A binder for this site on a short-chain dehydrogenase from Burkholderiales had to cover a largely nonpolar surface of helices and strands while accommodating the charged groups scattered around it. Burying hydrocarbon is generally favorable, but burying a charge or a backbone polar group without a partner is costly.

Target sequence: MVINVLDQKLYNMNPDYLSYTLSKAALQTATVALAQALAPKVRVVGLAPGLTMQSADQTPESFAAAHTVTPLGRASRPEDVVAAALYLADASGVTGTTLVVDGGQHLVPLPRDVMFLTGA

Starting minibinder, 93 residues: SDLEIEVFRNPADGRTVLLVTDRRDGVPRPHIVIVGRGVDPDEIVASLRRGGVSALQAFARRRAARLDGDAAEILLAHLDAFPDVDIVLLEDR

Computed backbone of the complex, before any changes:
């Protein structure tokens, strides 16, 4: 089984980090195409996490602030991504689709990448 | 190495998940590794600390090459197109 790590921003686009965004968009398309080509021998799925990692550009305060703005009302945690990965590993009926694990972050329209908004 | 490795052990499940973050150029590049019940996760962590993300790529290519027929060729082409492989499922067969 292959799990391609994507990004929730693919579901709520903005113009920041264009080269990175384009690489993740290509991987999203490849997830579907590969799932078709490799079935039934290999399942191919996407996992699109939200903000779970502090970048070099974030302060601890801005990172903490981001954890309170998701529709589920709590931070997206590394454990949420781990649980999703283990589910997908066992999900023999799931291929060619993406599981978004971001507390609903992608549902909140943003004019900039979330990395620039958490410092406000 | 520039890798951050978080280890999530589940004794009841018997599998270990590694969240591996490559922070080259200040951009966090996440990888997820599921270490199967027949594989020692400490050996995988040691391999990552020695060889970086290239160790995951080598393992992924070796396992892809064991697939039959066109599946091996297709998956190897994917790994070539996306050299920063985002997830490697490591299981003993």
């Amino acid at each position: 089984m292959v799990i391609n790590v994507l990004d929730q921003k693919l579901y709520n686009m903005n113009p920041d980090y264009l080269s990175y965004t384009l690489s993740k968009a290509a991987l999203q398309t490849a997830t579907v195409a590969l799932a078709q080509a490799l079935a039934p021998k290999v399942r191919v799925v996407g996992l699109a996490p939200g903000l779970t990692m502090q970048s070099a550009d974030q302060t601890p305060e801005s990172f903490a602030a981001a954890h309170t703005v998701t529709p589920l009302g709590r931070a997206s945690r590394p454990e949420d991504v781990v649980a999703a990965a283990l589910y997908l590993a066992d999900a023999s009926g799931v291929t060619g689709t993406t599981l978004v694990v971001d507390g609903g972050q992608h549902l909140v329209p943003l004019p900039r990448d979330v990395m620039f908004l958490t410092g406000a | 190495s520039d890798l951050e490795i978080e280890v999530f052990r589940n004794p009841a499940d018997g599998r270990t998940v590694l969240l591996v973050t490559d922070r080259r150029d200040g951009v966090p590049r996440p990888h997820i590794v599921i270490v199967g019940r027949g594989v020692d996760p400490d050996e995988i962590v040691a391999s990552l600390r020695r060889g970086g993300v290239s160790a995951l790529q080598a393992f992924a290519r070796r396992r892809a090459a064991r697939l039959d027929g066109d599946a091996a060729e297709i998956l190897l082409a994917h790994l070539d197109a996306f050299p920063d492989v985002d997830i490697v499922l490591l299981e003993d067969r």

No experimental measurements were used; all structures and binding outcomes were computed.

The binder initially met the target with strands, loops and a helix. Each design was built on, and compared with, the best so far, called the reference. All substitutions were in the binder, and target residues are labelled as such.

## Design 1

P30L+A71T gave a predicted gain and became the reference. On strand 3, L30 rested against target V5, as proline had. On helix 3, T71 added a glancing contact with target V42, which binder L67 stopped packing against. Binder V27 newly met target Y17 and Y20, and binder R29 also reached that Y20. This added aromatic contact may have helped, though neither substitution could be credited alone.

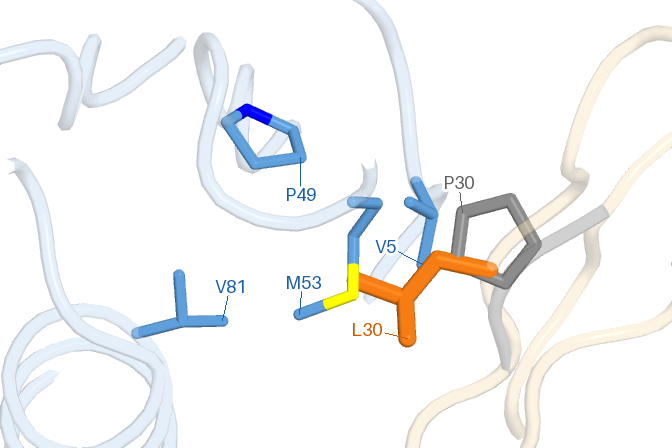
P30L near target V5, P49, M53 and V81, with the old side chain gray, the new one orange and target residues blue. In every panel, a dashed line is a polar contact in that particular model; the text follows the consensus of the predictions, so the two can differ.

## Design 2

With E6R+T71Q, predicted binding was essentially unchanged, so the reference stood. On strand 1, R6 lay against target M53 and P78, whereas glutamate had only grazed the proline. Q71 hydrogen-bonded to the backbone of target L38 and packed against that residue and target K41. The cost of immobilizing long, polar side chains may have offset the added contacts.

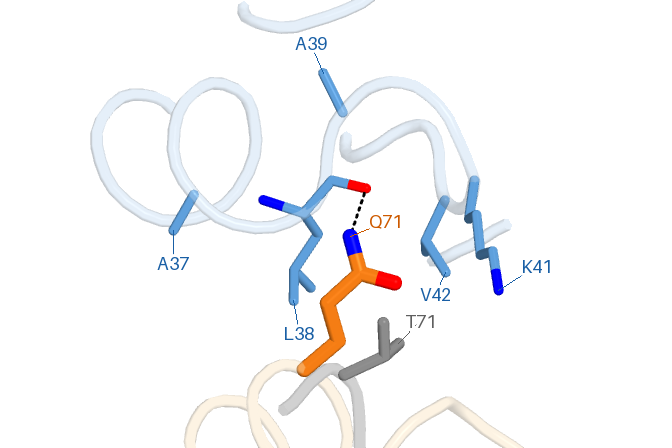
T71Q beside target L38, K41 and V42.

## Design 3

F8Y+D86R weakened the modelled interaction and was discarded. Y8 kept phenylalanine's contacts with target P78, E79 and V82. In the loop before strand 4, D86 had formed a salt bridge with target K24; arginine reached target V5 but put a positive charge near that lysine. Charge reversal was the likelier cause.

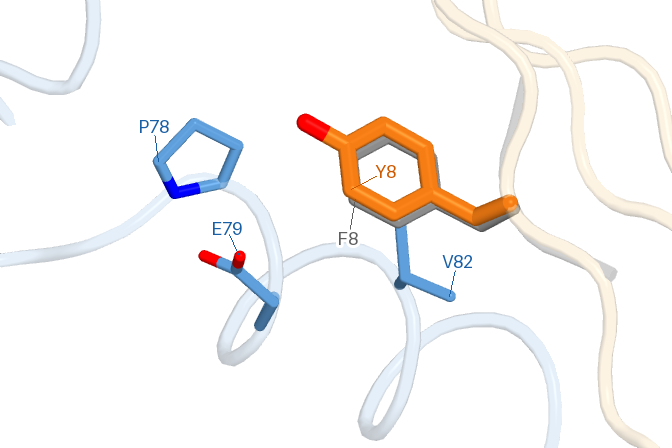
F8Y beside target P78, E79 and V82.

## Design 4

E6D+L19E+F82Y was inferior by the score and was dropped. D6 lost a faint contact with target P78. On strand 2, E19 gave up target M53 and placed a carboxylate against nonpolar target P78 and V82. Loop residue F82 had covered target A26, L27 and A30, whereas tyrosine made no stable contact. Both the charge and the added hydroxyl plausibly suited these hydrophobic patches poorly.

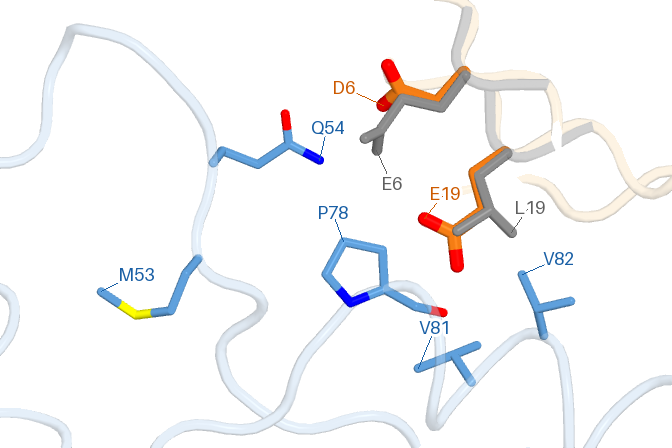
L19E and E6D near target M53, P78 and V82.

## Design 5

Predicted affinity was lower for V27W+P28M, which was not kept. In this loop, M28 improved on proline's light contact with target M53. However, W27 abandoned target Y17 and Y20 and only brushed target S19, while binder R29 also left Y20. The indole may have been too bulky to sit where valine had.

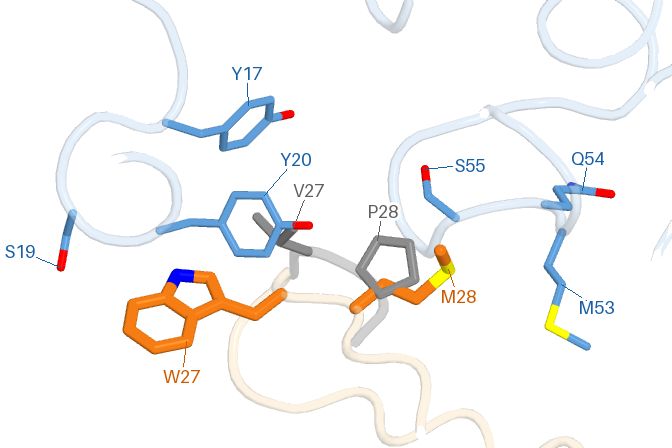
V27W and P28M near target Y17, S19, Y20 and M53.

## Design 6

R23I+L89M scored about level with the reference, which remained. Loop residue R23 had hydrogen-bonded to the backbone of target Q54 and lain against target S55; L89, on strand 4, had packed against target V2. Neither replacement held a steady contact, suggesting that these interactions contributed little.

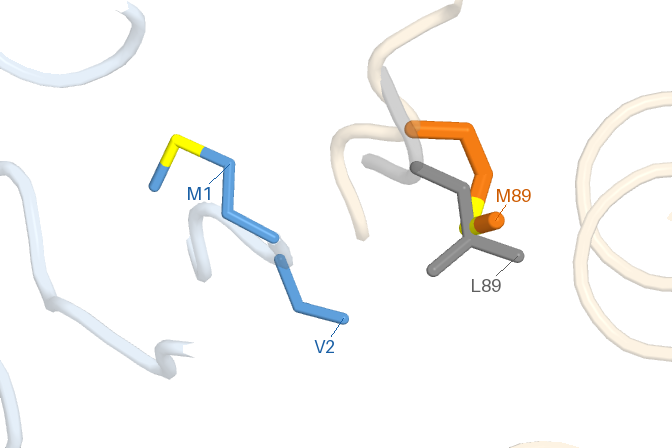
L89M beside target M1 and V2.

## Design 7

L30Y+I34W+D86I produced a large predicted loss and was rejected. Y30 left target V5 for target P49 and hydrogen-bonded to target T52. Also on strand 3, W34 extended isoleucine's coverage of target A85 and L86 to target A89. I86 lost the salt bridge to target K24 and found no substitute. That loss, perhaps compounded by crowding from the larger rings, could have outweighed the new contacts.

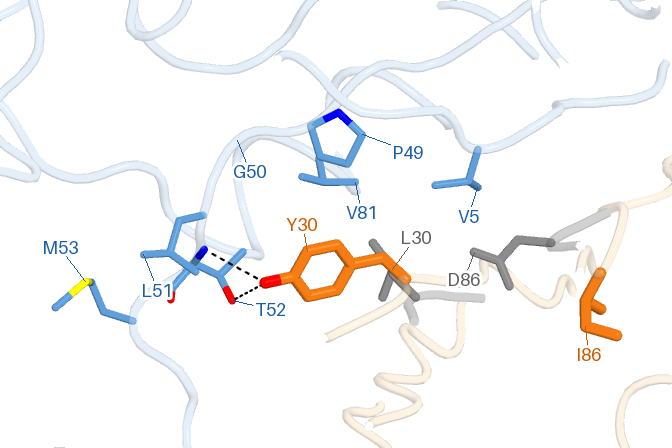
L30Y and D86I, with target V5, P49 and T52.

## Design 8

T71V+V85I+I87Q left predicted binding about the same and was not adopted. V71 packed against target K41, which threonine had only grazed, and loop residue I85 retained valine's contact with target L27. On strand 4, Q87 exchanged marginal contacts for a hydrogen bond to target N4, perhaps merely replacing bonds to water.

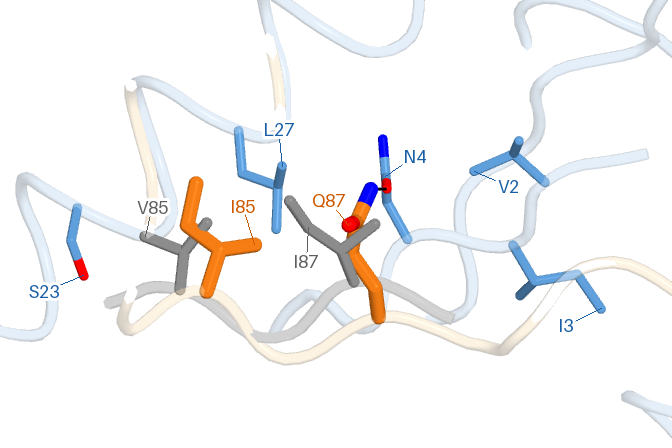
I87Q and V85I near target N4 and L27.

## Design 9

L67Y+I87V strengthened the modelled interaction and became the reference. Loop residue L67 had only skimmed target V42; tyrosine packed against it and hydrogen-bonded to the backbone of target M1. V87, like isoleucine, touched the target lightly. Elsewhere, binder L90 gained a backbone hydrogen bond with target M1, and binder R15 packed against target L86. Better anchoring of the target's N-terminal strand was a plausible explanation, although the substitutions were not tested separately.

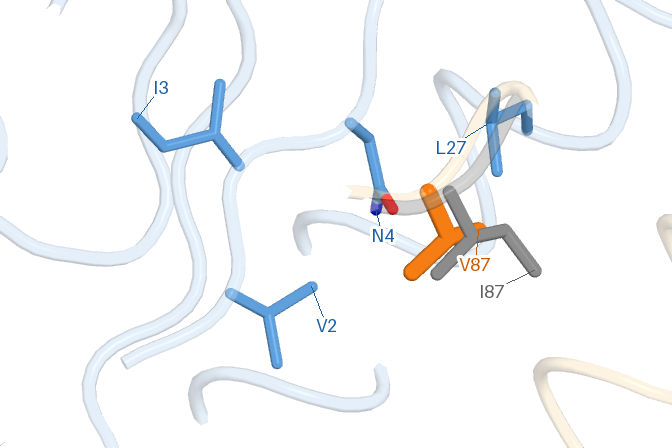
I87V beside target V2, I3, N4 and L27.

## Design 10

V27S+L75V made no appreciable difference to predicted affinity, and the reference was retained. S27 only brushed target Y17 and Y20, and V75, on helix 3, loosened its contact with target L38. Binder L30 meanwhile reached target M53. Close packing at position 27 therefore seemed dispensable, with a small residue easier to accommodate than tryptophan.

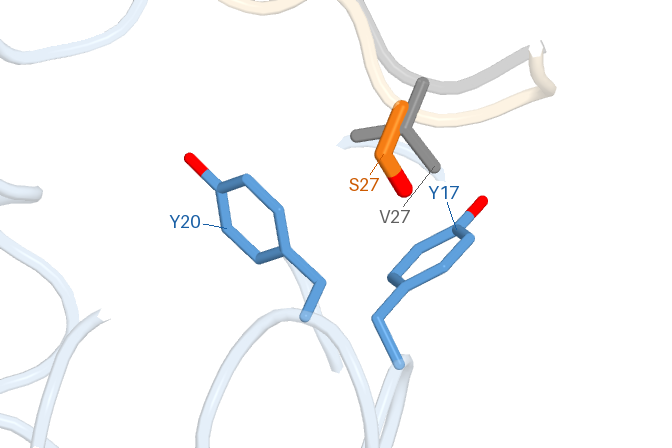
V27S beside target Y17 and Y20.

## Design 11

Predicted binding was reduced by V17M+V88L, so the pair was set aside. On strand 2, M17 still met target V82 and L86. On strand 4, L88 kept the backbone hydrogen bond to target I3 but lost valine's packing against it. Binder R15, I32 and I34 also lost packing against target L86, V5 and A85, respectively. The longer side chains may have disturbed the sheet's fit.

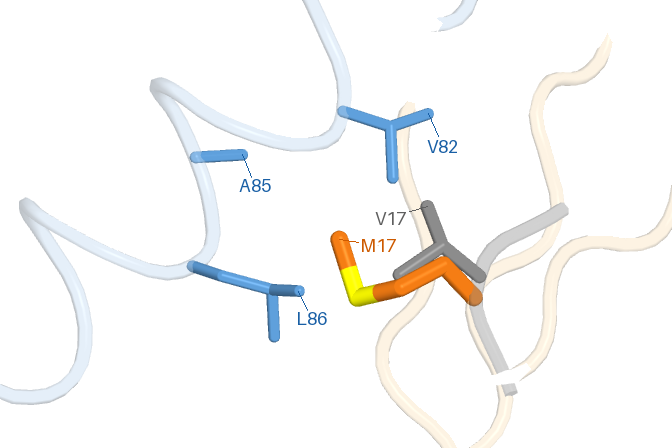
V17M beside target V82, A85 and L86.

## Design 12

R15I+V88I brought a predicted loss and went no further. On strand 2, I15 gave up the salt bridge to target D90 and most contact with target L86, although binder R93 picked up that aspartate. I88 kept its hold on target I3 and added target V5, while binder I32 and I34 again slipped from target V5 and A85. Either losing R15 or enlarging position 88 could have been responsible.

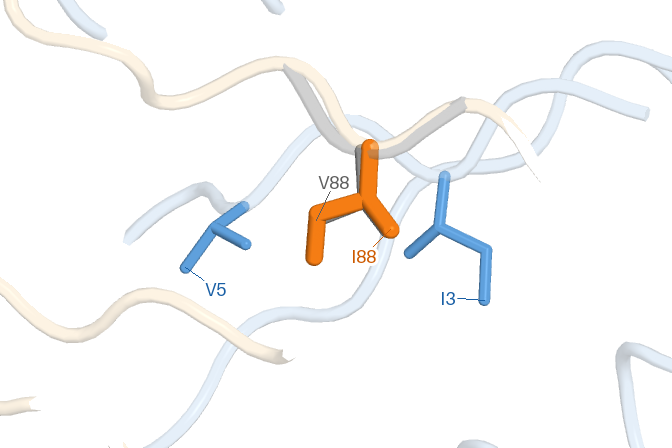
V88I beside target I3 and V5.

## Design 13

For L19Q+L90I, predicted binding was roughly unchanged, and neither was carried forward. Q19 kept target P78 but lost target V82. I90 preserved leucine's backbone bond to target M1 and its packing against target M1, I3 and A89. Binder I32 and I34 lost the same contacts as in designs 11 and 12, so those losses alone probably did not explain the earlier results.

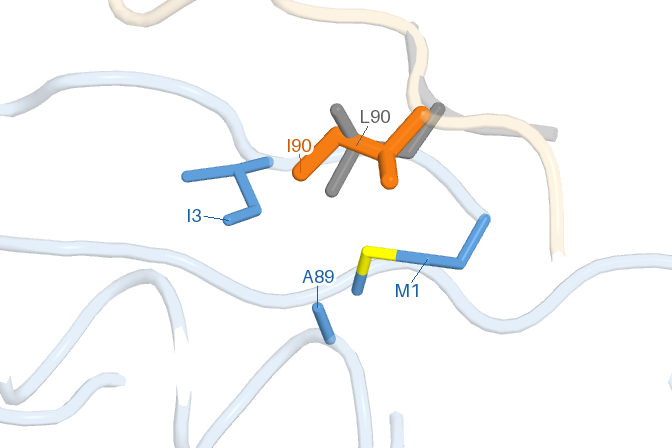
L90I beside target M1, I3 and A89.

## Design 14

I32L+D86F was inferior by the score, leaving the reference in place. On strand 3, L32 kept target A85 but lost target V5. F86 forfeited aspartate's salt bridge to target K24, backbone bond to target V5 and packing against target L27. Binder L90 also lost its backbone bond to target M1, suggesting that the strand pairing had loosened.

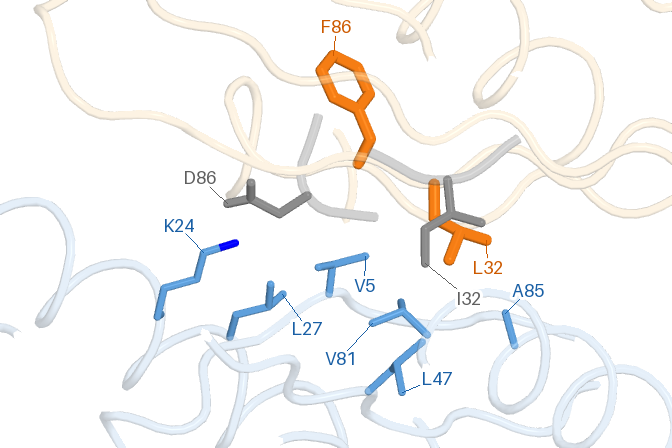
I32L and D86F near target V5, K24, L27 and A85.

## Design 15

With R29Y+I74L, the modelled interaction held about steady, and the reference stayed. Y29, on strand 3, lay against target Y20 as arginine had. On helix 3, L74 added target L34 to isoleucine's contact with target L38, while binder R15 lost its packing against target L86. Both positions apparently tolerated another side chain with similar contacts.

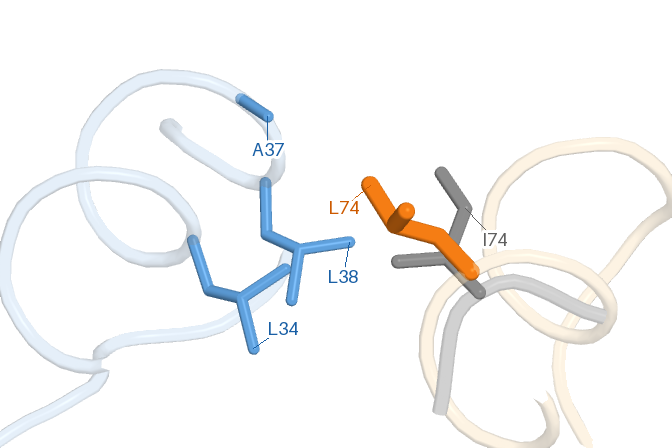
I74L beside target L34, A37 and L38.

## Design 16

Predicted affinity was higher with V7R+T21V+V85G, which became the reference. On strand 2, V21 packed against target M53, which threonine had only grazed; replacing a hydroxyl with a methyl plausibly suited the nonpolar methionine. Positions 7 and 85 had no stable target contact before or after, so the contacts could not reveal their contribution. Binder N10 gained packing against target L86, while binder P28, L89 and L90 each lost some.

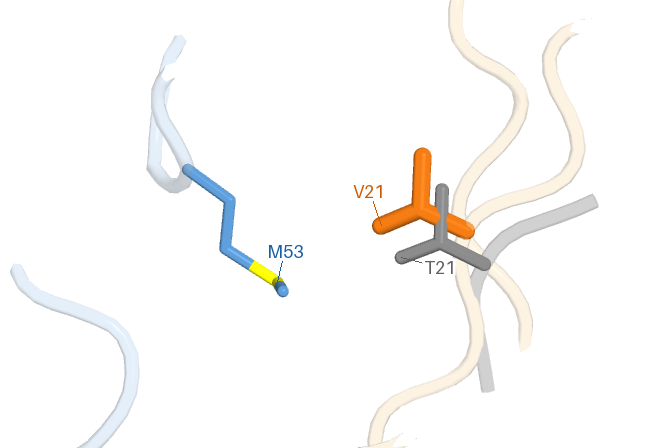
T21V beside target M53.

## What the target wants

Design 16 was the overall best, far superior to the start by the score, with a confidently predicted interface. It carried V7R+T21V+P30L+L67Y+A71T+V85G+I87V.

Final sequence: SDLEIERFRNPADGRTVLLVVDRRDGVPRLHIVIVGRGVDPDEIVASLRRGGVSALQAFARRRAARYDGDTAEILLAHLDAFPDGDVVLLEDR

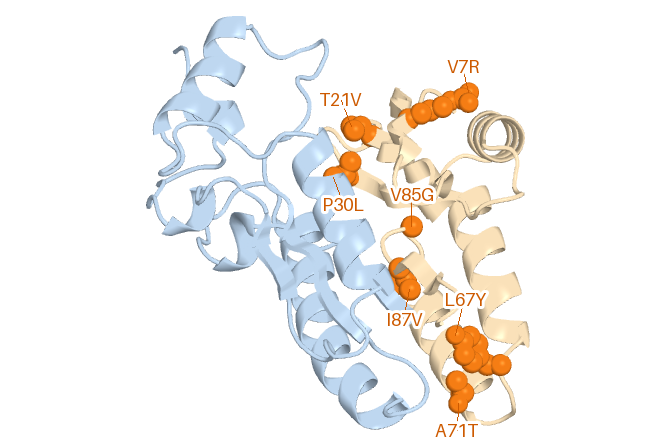
The final complex, with the target pale blue, the binder pale orange and side chains differing from the start as orange spheres.

The predictions favored a hydrophobic sheet face: binder F8, V17, L19 and I34 over the target helix bearing V82 and L86, with binder V21 against target M53, L30 against target P49 and I32 against target V5. Binder F82 covered target A26, L27 and A30, aliphatic residues at binder positions 74 and 75 met target L38, and binder Y67 rested on target V42.

Favored polar features were backbone pairing of binder positions 86, 88 and 90 with target V5, I3 and M1, and salt bridges from binder D86 to target K24 and binder R15 to target D90. Every design that replaced D86 or enlarged V88 scored worse, though always alongside other substitutions. With the same caveat, the predictions argued against a negative charge at binder position 19, a hydroxyl on F82, and bulky rings at 27, 30 and 34.